User: What chemical problem does the excisionase from transposon Tn916 pose for a nanobody?

Target sequence: MNHTEKTVPVWKKYSLNVSEAAEYYGIGEKRLRQIAGENEGADFILEVGSHIRFKRKLFEDYLDTASTV

Starting nanobody: QVQLVESGGGSVQAGGSLRLSCAASGSTFNIILMGWFRQAPGKEREGVAALFTDDGATYYADSVKGRFTVSLDNAKNTVYLQMNSLKPEDTALYYCAALEPDGSYKASRGQYNYWGQGTQVTVSA

Predicted complex (target, then binder):
């Protein structure tokens, strides 16, 4: 695997870590972690050990829906 | 439609090394995450290591950090777990797992949808 340079753009990834999600969605890392905690078991969350990642396409759908609440 | 076959297990003395292999076959194009898990008798299965196939990001359980390394050979569709400085507490049945998203929202719980049969690792004092 080669990831020493930005060869995989964030918008092509299946899932984003918290830092990448913050950059991509313009939402602070603290808020993203709060959202993950408020939505345990949600389809847009991948858990890898103690770490989380956001499924990019599914989280976009969540944000579209949540913005109307 | 994805089959996972682990190999490379065996018995070693504490301080020794083993390399496990997980060969993936079938419709493997859309696998986005490969993971290694282990289960000792009478204990819950625990995650050991994981690798994202799109960006190469890796994750490890604290108990194995610095000793175990997960890697991928894309040409062979094979994921490896290099296990160094083995301890008796590493004794377990080791499983390979893969996540292939199917485009539905059904799979959020129990993320991995393909599992191998397991390969036994036994570390003697």
């Amino acid at each position: 695997m080669n990831h020493t340079e930005k060869t995989v753009p964030v918008w092509k990834k299946y899932s984003l870590n918290v830092s990448e999600a913050a950059e991509y969605y313009g939402i602070g890392e603290k808020r993203l972690r709060q959202i993950a905690g408020e939505n345990e078991g949600a389809d847009f969350i991948l858990e890898v050990g103690s770490h989380i990642r956001f499924k990019r396409k599914l989280f976009e759908d969540y944000l579209d829906t949540a913005s109307t609440v | 439609q994805v089959q996972l076959v682990e190999s490379g297990g065996g018995s070693v003395q504490a301080g020794g090394s083993l390399r496990l292999s997980c060969a993936a076959s079938g419709s493997t194009f859309n696998i986005i995450l490969m993971g290694w898990f282990r289960q000792a008798p009478g204990k819950e299965r625990e995650g050991v290591a994981a690798l994202f196939t799109d960006d190469g990001a890796t994750y490890y359980a604290d108990s194995v950090k610095g000793r175990f390394t997960v890697s991928l050979d894309n040409a062979k569709n094979t994921v490896y777990l290099q296990m160094n400085s083995l301890k008796p507490e590493d004794t377990a049945l080791y499983y390979c797992a893969a996540l292939e998203p199917d485009g539905s929202y059904k799979a959020s719980r129990g993320q991995y949808n393909y599992w191998g049969q397991g390969t036994q690792v036994t570390v003697s004092a």

Expert: The site mixes hydrophobic side chains with charged ones, so a binder has to cover the former without stranding the latter. The target's Tyr14, Leu46 and Val48 offer packing surfaces, while its Lys13, Glu20 and Arg53 favor polar company. All structures and binding outcomes here come from prediction rather than measurement. Numbering is sequential along each chain, not by an antibody scheme.

User: Would changing the binder's alanine 57 to leucine and tyrosine 59 to phenylalanine disrupt binding?

Expert: Yes, binding is predicted to weaken. In CDR2, Ala57 grazes the target's Arg53, while Tyr59 hydrogen-bonds to that arginine and packs against it, Val48 and His51. The variant has no reliable placement. Losing the hydroxyl or adding bulk could each be responsible, and the starting design remains the current lead.

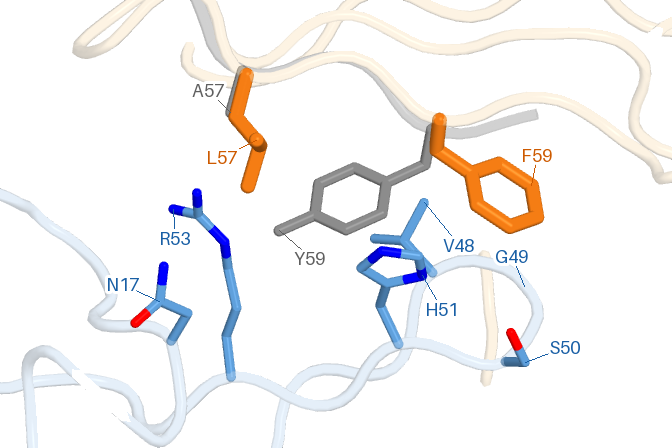
Tyrosine 59 to phenylalanine and alanine 57 to leucine near the target's Val48, His51 and Arg53, with old side chains gray, new ones orange and target residues blue. Only one of the repeated predictions is pictured each time, with dashes for its possible hydrogen bonds; the text goes by what most predictions agree on, which may be fewer bonds.

User: Determine whether glycine 56 to glutamine retains, exceeds or falls short of the current lead's binding.

Expert: It retains it, by prediction. Neither residue makes a lasting target contact from this CDR2 position, so the added amide apparently finds no partner. The substitution is not adopted.

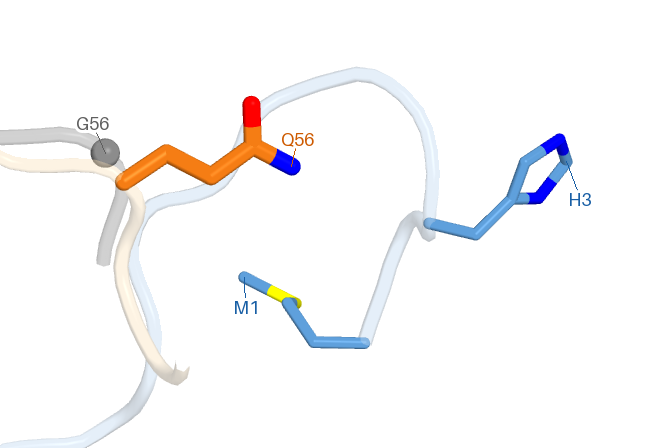
Glycine 56 to glutamine, with the target's Met1 and His3.

User: If we change tyrosine 59 to arginine, do we lose affinity?

Expert: Yes, predicted affinity falls, and no dependable pose emerges. The substitution removes a ring that covers the target's Val48 and His51 and probably brings a positive charge near its Arg53. Tyrosine stays.

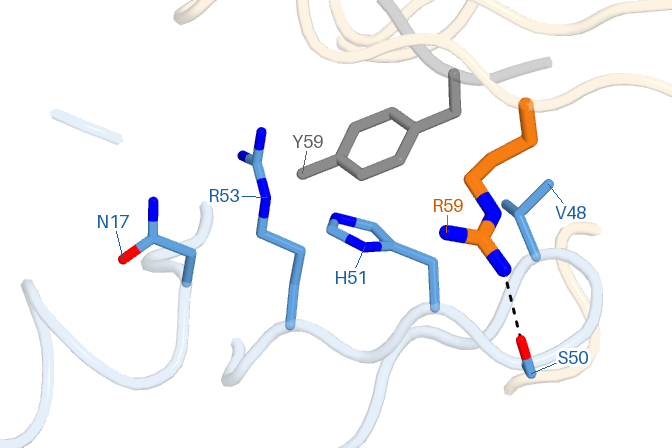
Tyrosine 59 to arginine near the target's Val48, His51 and Arg53.

User: Assess whether aspartate 55 to glycine with serine 108 to leucine damages binding.

Expert: It doesn't; modelled binding is stable. In CDR2, Asp55 forms salt bridges with the target's Lys13 and Arg53, though it sits near the like-charged Glu20. Glycine gives these up and only brushes the target's N-terminal stretch, while CDR3 position 108 stays unengaged.

The pose shifts, however. The binder's Ile31 and Met34 reach the target's Met1, and its Thr53 makes a backbone hydrogen bond with the target's Thr4, which may compensate. The current lead is unchanged.

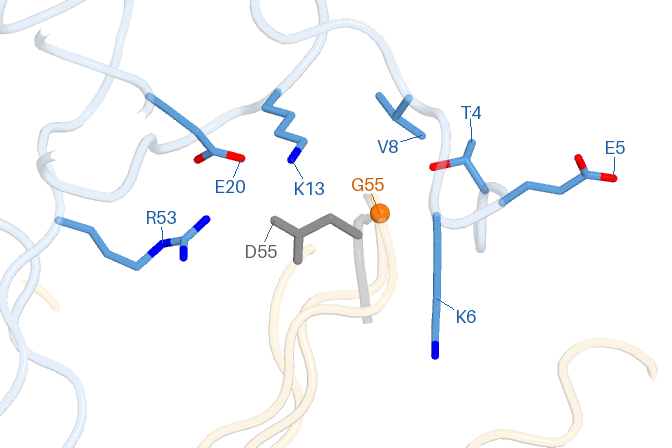
Aspartate 55 to glycine, with the target's Thr4, Lys13, Glu20 and Arg53.

User: Would isoleucine 32 to tyrosine with tyrosine 105 to isoleucine disrupt binding?

Expert: Yes, weaker binding is expected, so both are dropped. Ile32 in CDR1 rests on the target's Tyr14, and Tyr105 in CDR3 on its Leu58. The variant cannot be placed with confidence. A ring at 32 may crowd the interface, but this pair cannot establish that.

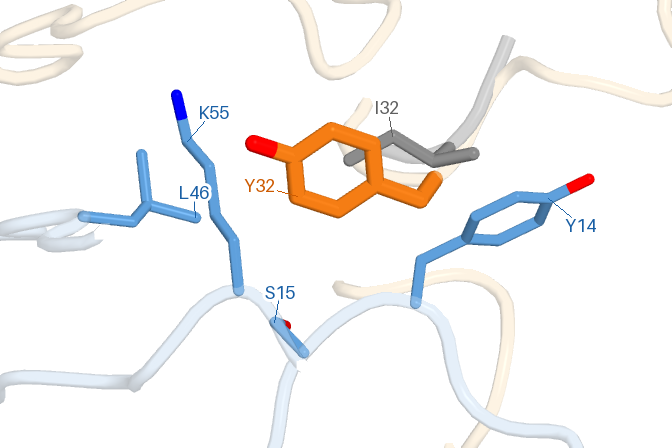
Isoleucine 32 to tyrosine near the target's Tyr14 and Leu46.

User: How does aspartate 55 to serine compare with the current lead?

Expert: It falls short in the prediction, with no convincing pose. Serine cannot form the salt bridges to the target's Lys13 and Arg53. Those probably support this binding arrangement, since the earlier glycine variant holds level only with a shifted pose and new contacts. Aspartate stays.

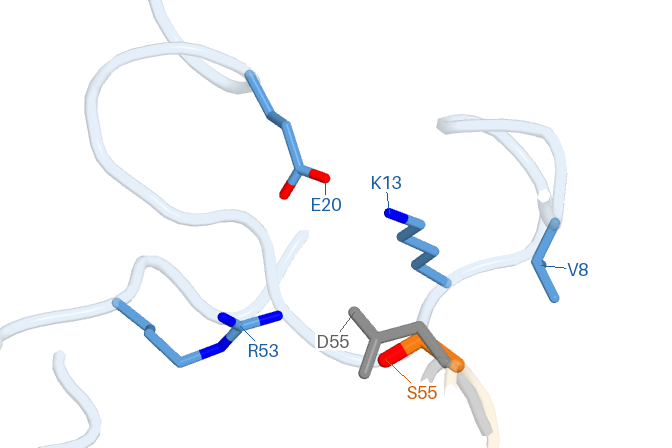
Aspartate 55 to serine among the target's Lys13, Glu20 and Arg53.

User: If we change phenylalanine 52 to histidine and aspartate 55 to glycine, do we lose affinity?

Expert: Yes, predicted affinity falls sharply. Phe52 in CDR2 lies against the target's Leu46, Val48 and Arg53, and the variant finds no trustworthy pose. A smaller, more polar ring plausibly suits that patch poorly, but the salt bridges from 55 disappear too. Neither substitution is kept.

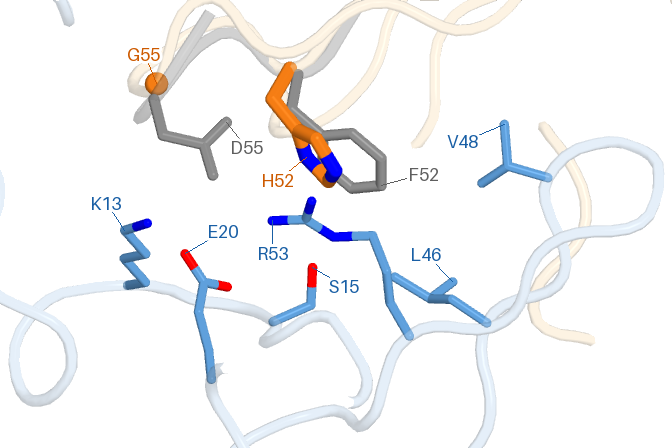
Phenylalanine 52 to histidine and aspartate 55 to glycine, overlaid on the earlier pose near the target's Lys13, Leu46, Val48 and Arg53.

User: Assess whether phenylalanine 52 to tryptophan with tyrosine 105 to proline damages binding.

Expert: It doesn't; computed binding holds level. Trp52 covers the same three target residues as phenylalanine, suggesting room for a larger ring, while Pro105 lets go of the target's Leu58. The pose moves, adding packing on the target's Met1 and Val48 but losing hydrogen bonds to its Tyr14 and Arg53. The current lead stands.

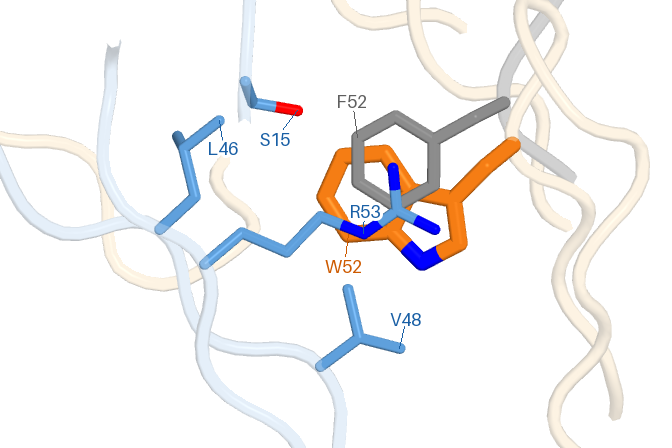
Phenylalanine 52 to tryptophan beside the target's Leu46, Val48 and Arg53.

User: Would aspartate 55 to glycine with glycine 56 to phenylalanine disrupt binding?

Expert: Yes, severely, according to the prediction, and no pose is reliable. The salt bridges to the target's Lys13 and Arg53 go, and a bulky ring replaces a glycine that has no steady partner. Each position tolerates a substitution in an earlier round, so the ring or the combination may be at fault. Both are discarded.

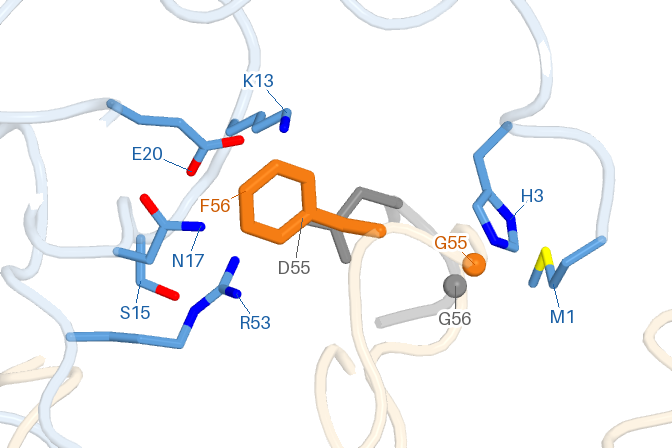
Aspartate 55 to glycine and glycine 56 to phenylalanine, overlaid on the earlier pose near the target's Lys13, Glu20 and Arg53.

User: Determine how tyrosine 105 to phenylalanine with serine 108 to threonine compares with the current lead.

Expert: It retains the predicted binding. Phe105 keeps the target's Leu58 and adds its Lys57, while Thr108 remains unengaged. Elsewhere, the binder's Gln111 loses its hold on the target's Leu46 and Glu47 backbone, and Tyr59 stops packing on the target's Arg53. Gains and losses seem to cancel, and neither substitution is adopted.

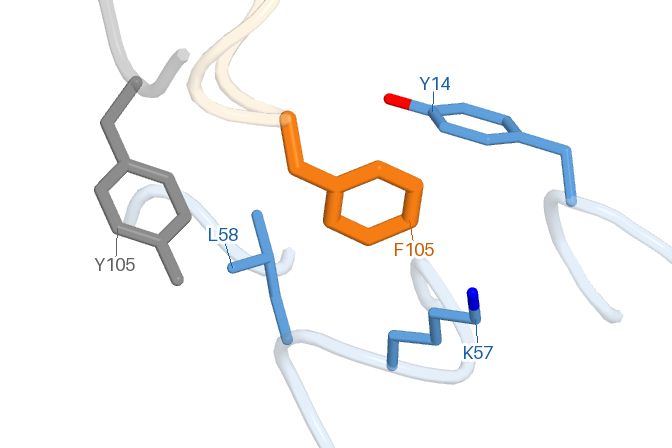
Tyrosine 105 to phenylalanine near the target's Lys57 and Leu58, with the old binder overlaid on the new pose.

User: If we change aspartate 54 to glutamate, do we lose affinity?

Expert: No, the prediction is that we gain it. Asp54 in CDR2 hydrogen-bonds to the backbone of the target's Tyr14. Glu54 keeps that bond, packs against the target's Val8, Lys13 and Tyr14, and adds a backbone-to-backbone hydrogen bond with Val8.

The charge is unchanged, so the extra methylene probably supplies useful reach and packing surface. Although Tyr59 no longer packs on the target's Arg53, this becomes the current lead.

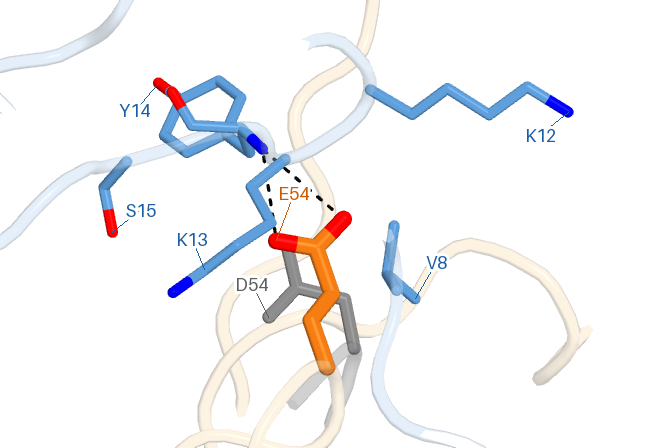
Aspartate 54 to glutamate beside the target's Val8, Lys13 and Tyr14.

User: Assess whether threonine 28 to proline with isoleucine 32 to valine damages binding.

Expert: It doesn't; predicted binding improves, and both CDR1 substitutions carry forward. Thr28 has no steady partner, whereas Pro28 makes a backbone hydrogen bond with the target's Met1. Val32 still packs on the target's Tyr14, and the binder's Leu33 now reaches the target's Val48.

Proline may stiffen the loop and valine may let it sit closer, though their contributions cannot be separated. Tyr59 loses its hydrogen bond to the target's Arg53, so that bond appears dispensable here.

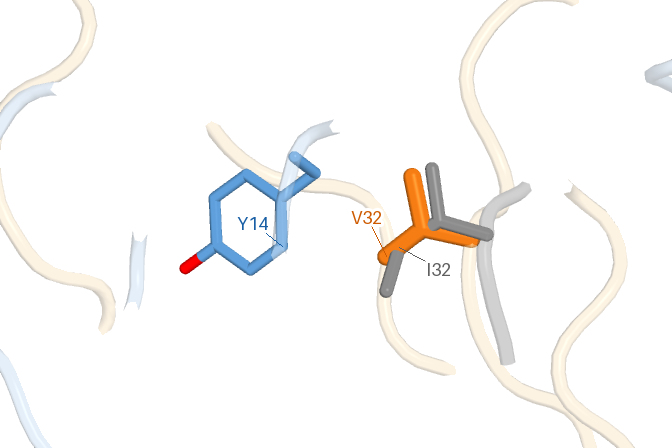
Isoleucine 32 to valine beside the target's Tyr14.

User: Would glutamate 54 to aspartate with alanine 107 to serine disrupt binding?

Expert: Yes, a large loss is predicted, and the current lead stays. Asp54 keeps only the bond to the target's Tyr14 backbone, and Ser107 in CDR3 loses alanine's glancing contact with the target's Lys55. The pose shifts, restoring Tyr59's hydrogen bond but pulling Leu33 off the target's Val48. Given glutamate's earlier benefit on its own, shortening 54 is the likelier cause.

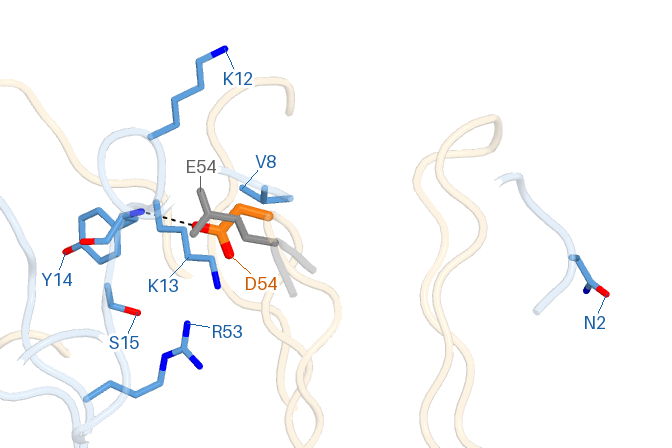
Glutamate 54 to aspartate near the target's Val8, Lys13 and Tyr14.

User: Does leucine 33 to serine with tyrosine 105 to leucine retain, exceed or fall short of the current lead's binding?

Expert: It falls far short in the model, so neither is kept. Ser33 gives up leucine's packing on the target's Val48. Tyr105, which now rests on the target's Lys57, becomes a leucine that merely skims its Asp43. Tyr59 regains its contacts with the target's Arg53, but that apparently cannot offset the lost packing.

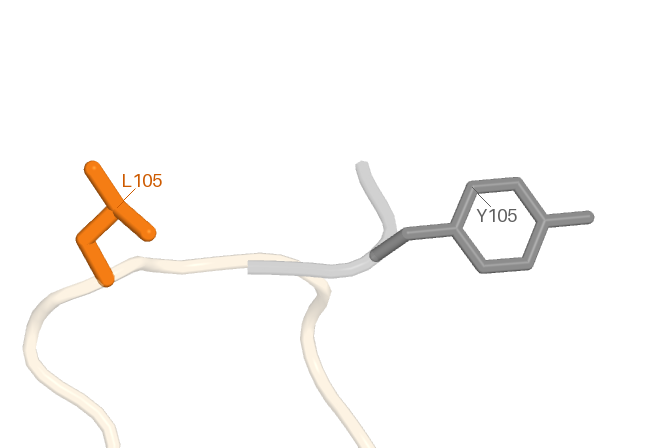
Tyrosine 105 to leucine, with the old binder overlaid on the new pose and no target residue near enough to draw.

User: If we change valine 32 to tyrosine and tyrosine 105 to histidine, do we lose affinity?

Expert: Yes, expected affinity drops steeply, and the current lead is unchanged. The original residues pack on the target's Tyr14 and Lys57 respectively, and the variant has no credible pose. Tyrosine at 32 again accompanies a loss, consistent with crowding, but again 105 changes with it.

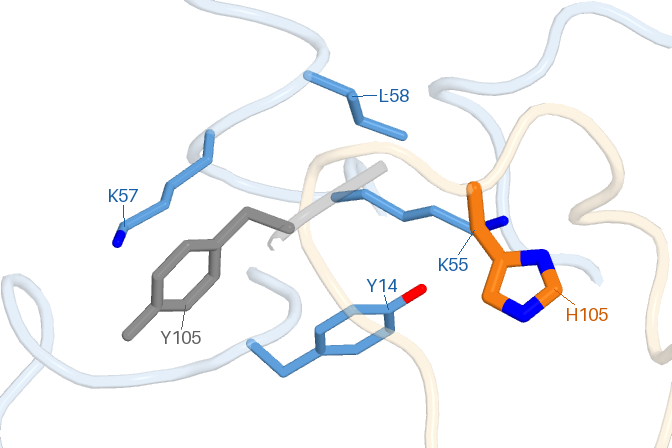
Tyrosine 105 to histidine, overlaid on the earlier pose near the target's Lys57 and Leu58.

User: Assess whether phenylalanine 52 to tyrosine with arginine 109 to asparagine damages binding.

Expert: It doesn't; modelled binding improves, making this the current lead. Tyr52 packs on the target's Val48 and Arg53 just as phenylalanine does, while Asn109 in CDR3 loses arginine's faint contact with the target's Asp43. The framework's Asn74 gains a hydrogen bond to the target's His3 backbone, and Gln111 stops packing on the target's Glu47. These contacts don't clearly explain the gain or credit either substitution.

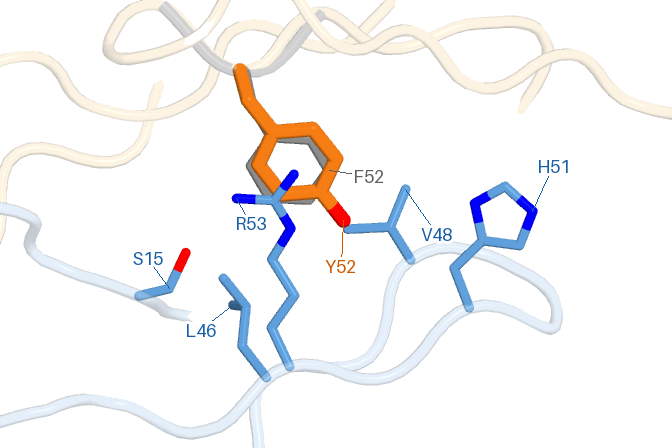
Phenylalanine 52 to tyrosine near the target's Leu46, Val48 and Arg53.

User: Would alanine 57 to lysine disrupt binding?

Expert: Yes, predicted binding weakens, so alanine stays. Alanine grazes the target's Arg53, and lysine adds only a light touch on its Asn17. Like charges may repel, or the position may simply favor a small residue, which would also fit the earlier leucine variant.

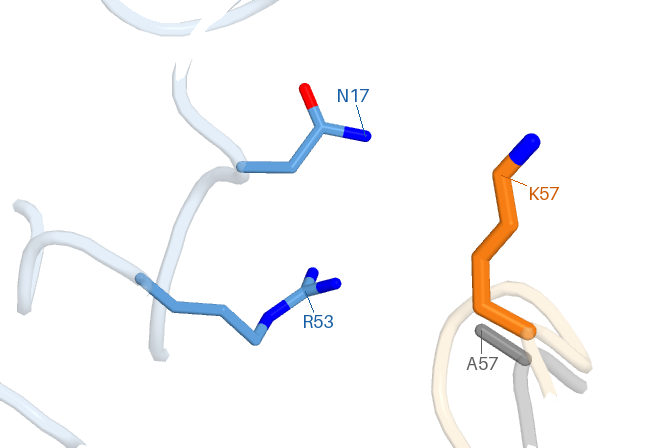
Alanine 57 to lysine near the target's Asn17 and Arg53.

User: Determine how isoleucine 31 to leucine with threonine 58 to serine compares with the current lead.

Expert: It retains about the same predicted binding and is not adopted. Leu31 in CDR1 loses isoleucine's packing on the target's Met1, Ser58 in CDR2 loses a marginal contact with its His51, and Asn74's hydrogen bond disappears. These contacts seem to contribute little.

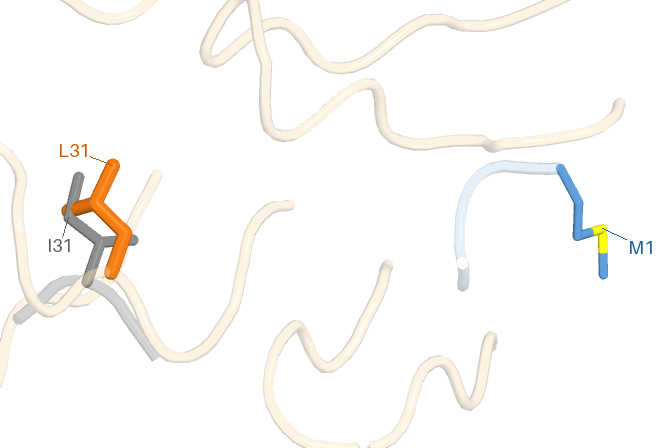
Isoleucine 31 to leucine near the target's Met1.

User: Which design comes out best, and what does this target want?

Expert: The best carries threonine 28 to proline, isoleucine 32 to valine, phenylalanine 52 to tyrosine, aspartate 54 to glutamate and arginine 109 to asparagine. Its predicted binding is far better than the starting design's, with moderate confidence in the interface.

Final sequence: QVQLVESGGGSVQAGGSLRLSCAASGSPFNIVLMGWFRQAPGKEREGVAALYTEDGATYYADSVKGRFTVSLDNAKNTVYLQMNSLKPEDTALYYCAALEPDGSYKASNGQYNYWGQGTQVTVSA

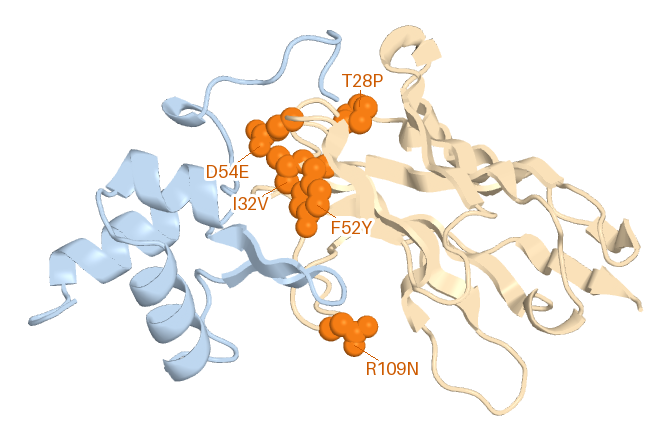
The whole final complex, with the target pale blue, the binder pale orange and the changed side chains as orange spheres.

The predictions favor an interface centered on CDR2. The clearest preference is glutamate at 54, long enough to pack on the target's Val8, Lys13 and Tyr14 while hydrogen-bonding to its backbone. They also favor aspartate at 55 between the target's Lys13 and Arg53, a large aromatic ring at 52 over its Val48 and Arg53, and tyrosine at 59 against its Val48 and His51.

In CDR1, the favored design has proline at 28 by the target's Met1, a compact hydrophobic residue at 32 on its Tyr14 and leucine at 33 on its Val48, though each is tested only in a pair. In CDR3, Leu99 and Pro101 also cover the target's Tyr14, and Gln111 meets its Leu46 and Glu47.

The predictions disfavor positive charge at 57 or 59, serine at 55 and a shorter acid at 54. On the weaker evidence of paired substitutions, they also argue against tyrosine at 32, serine at 33, histidine at 52 and phenylalanine at 56.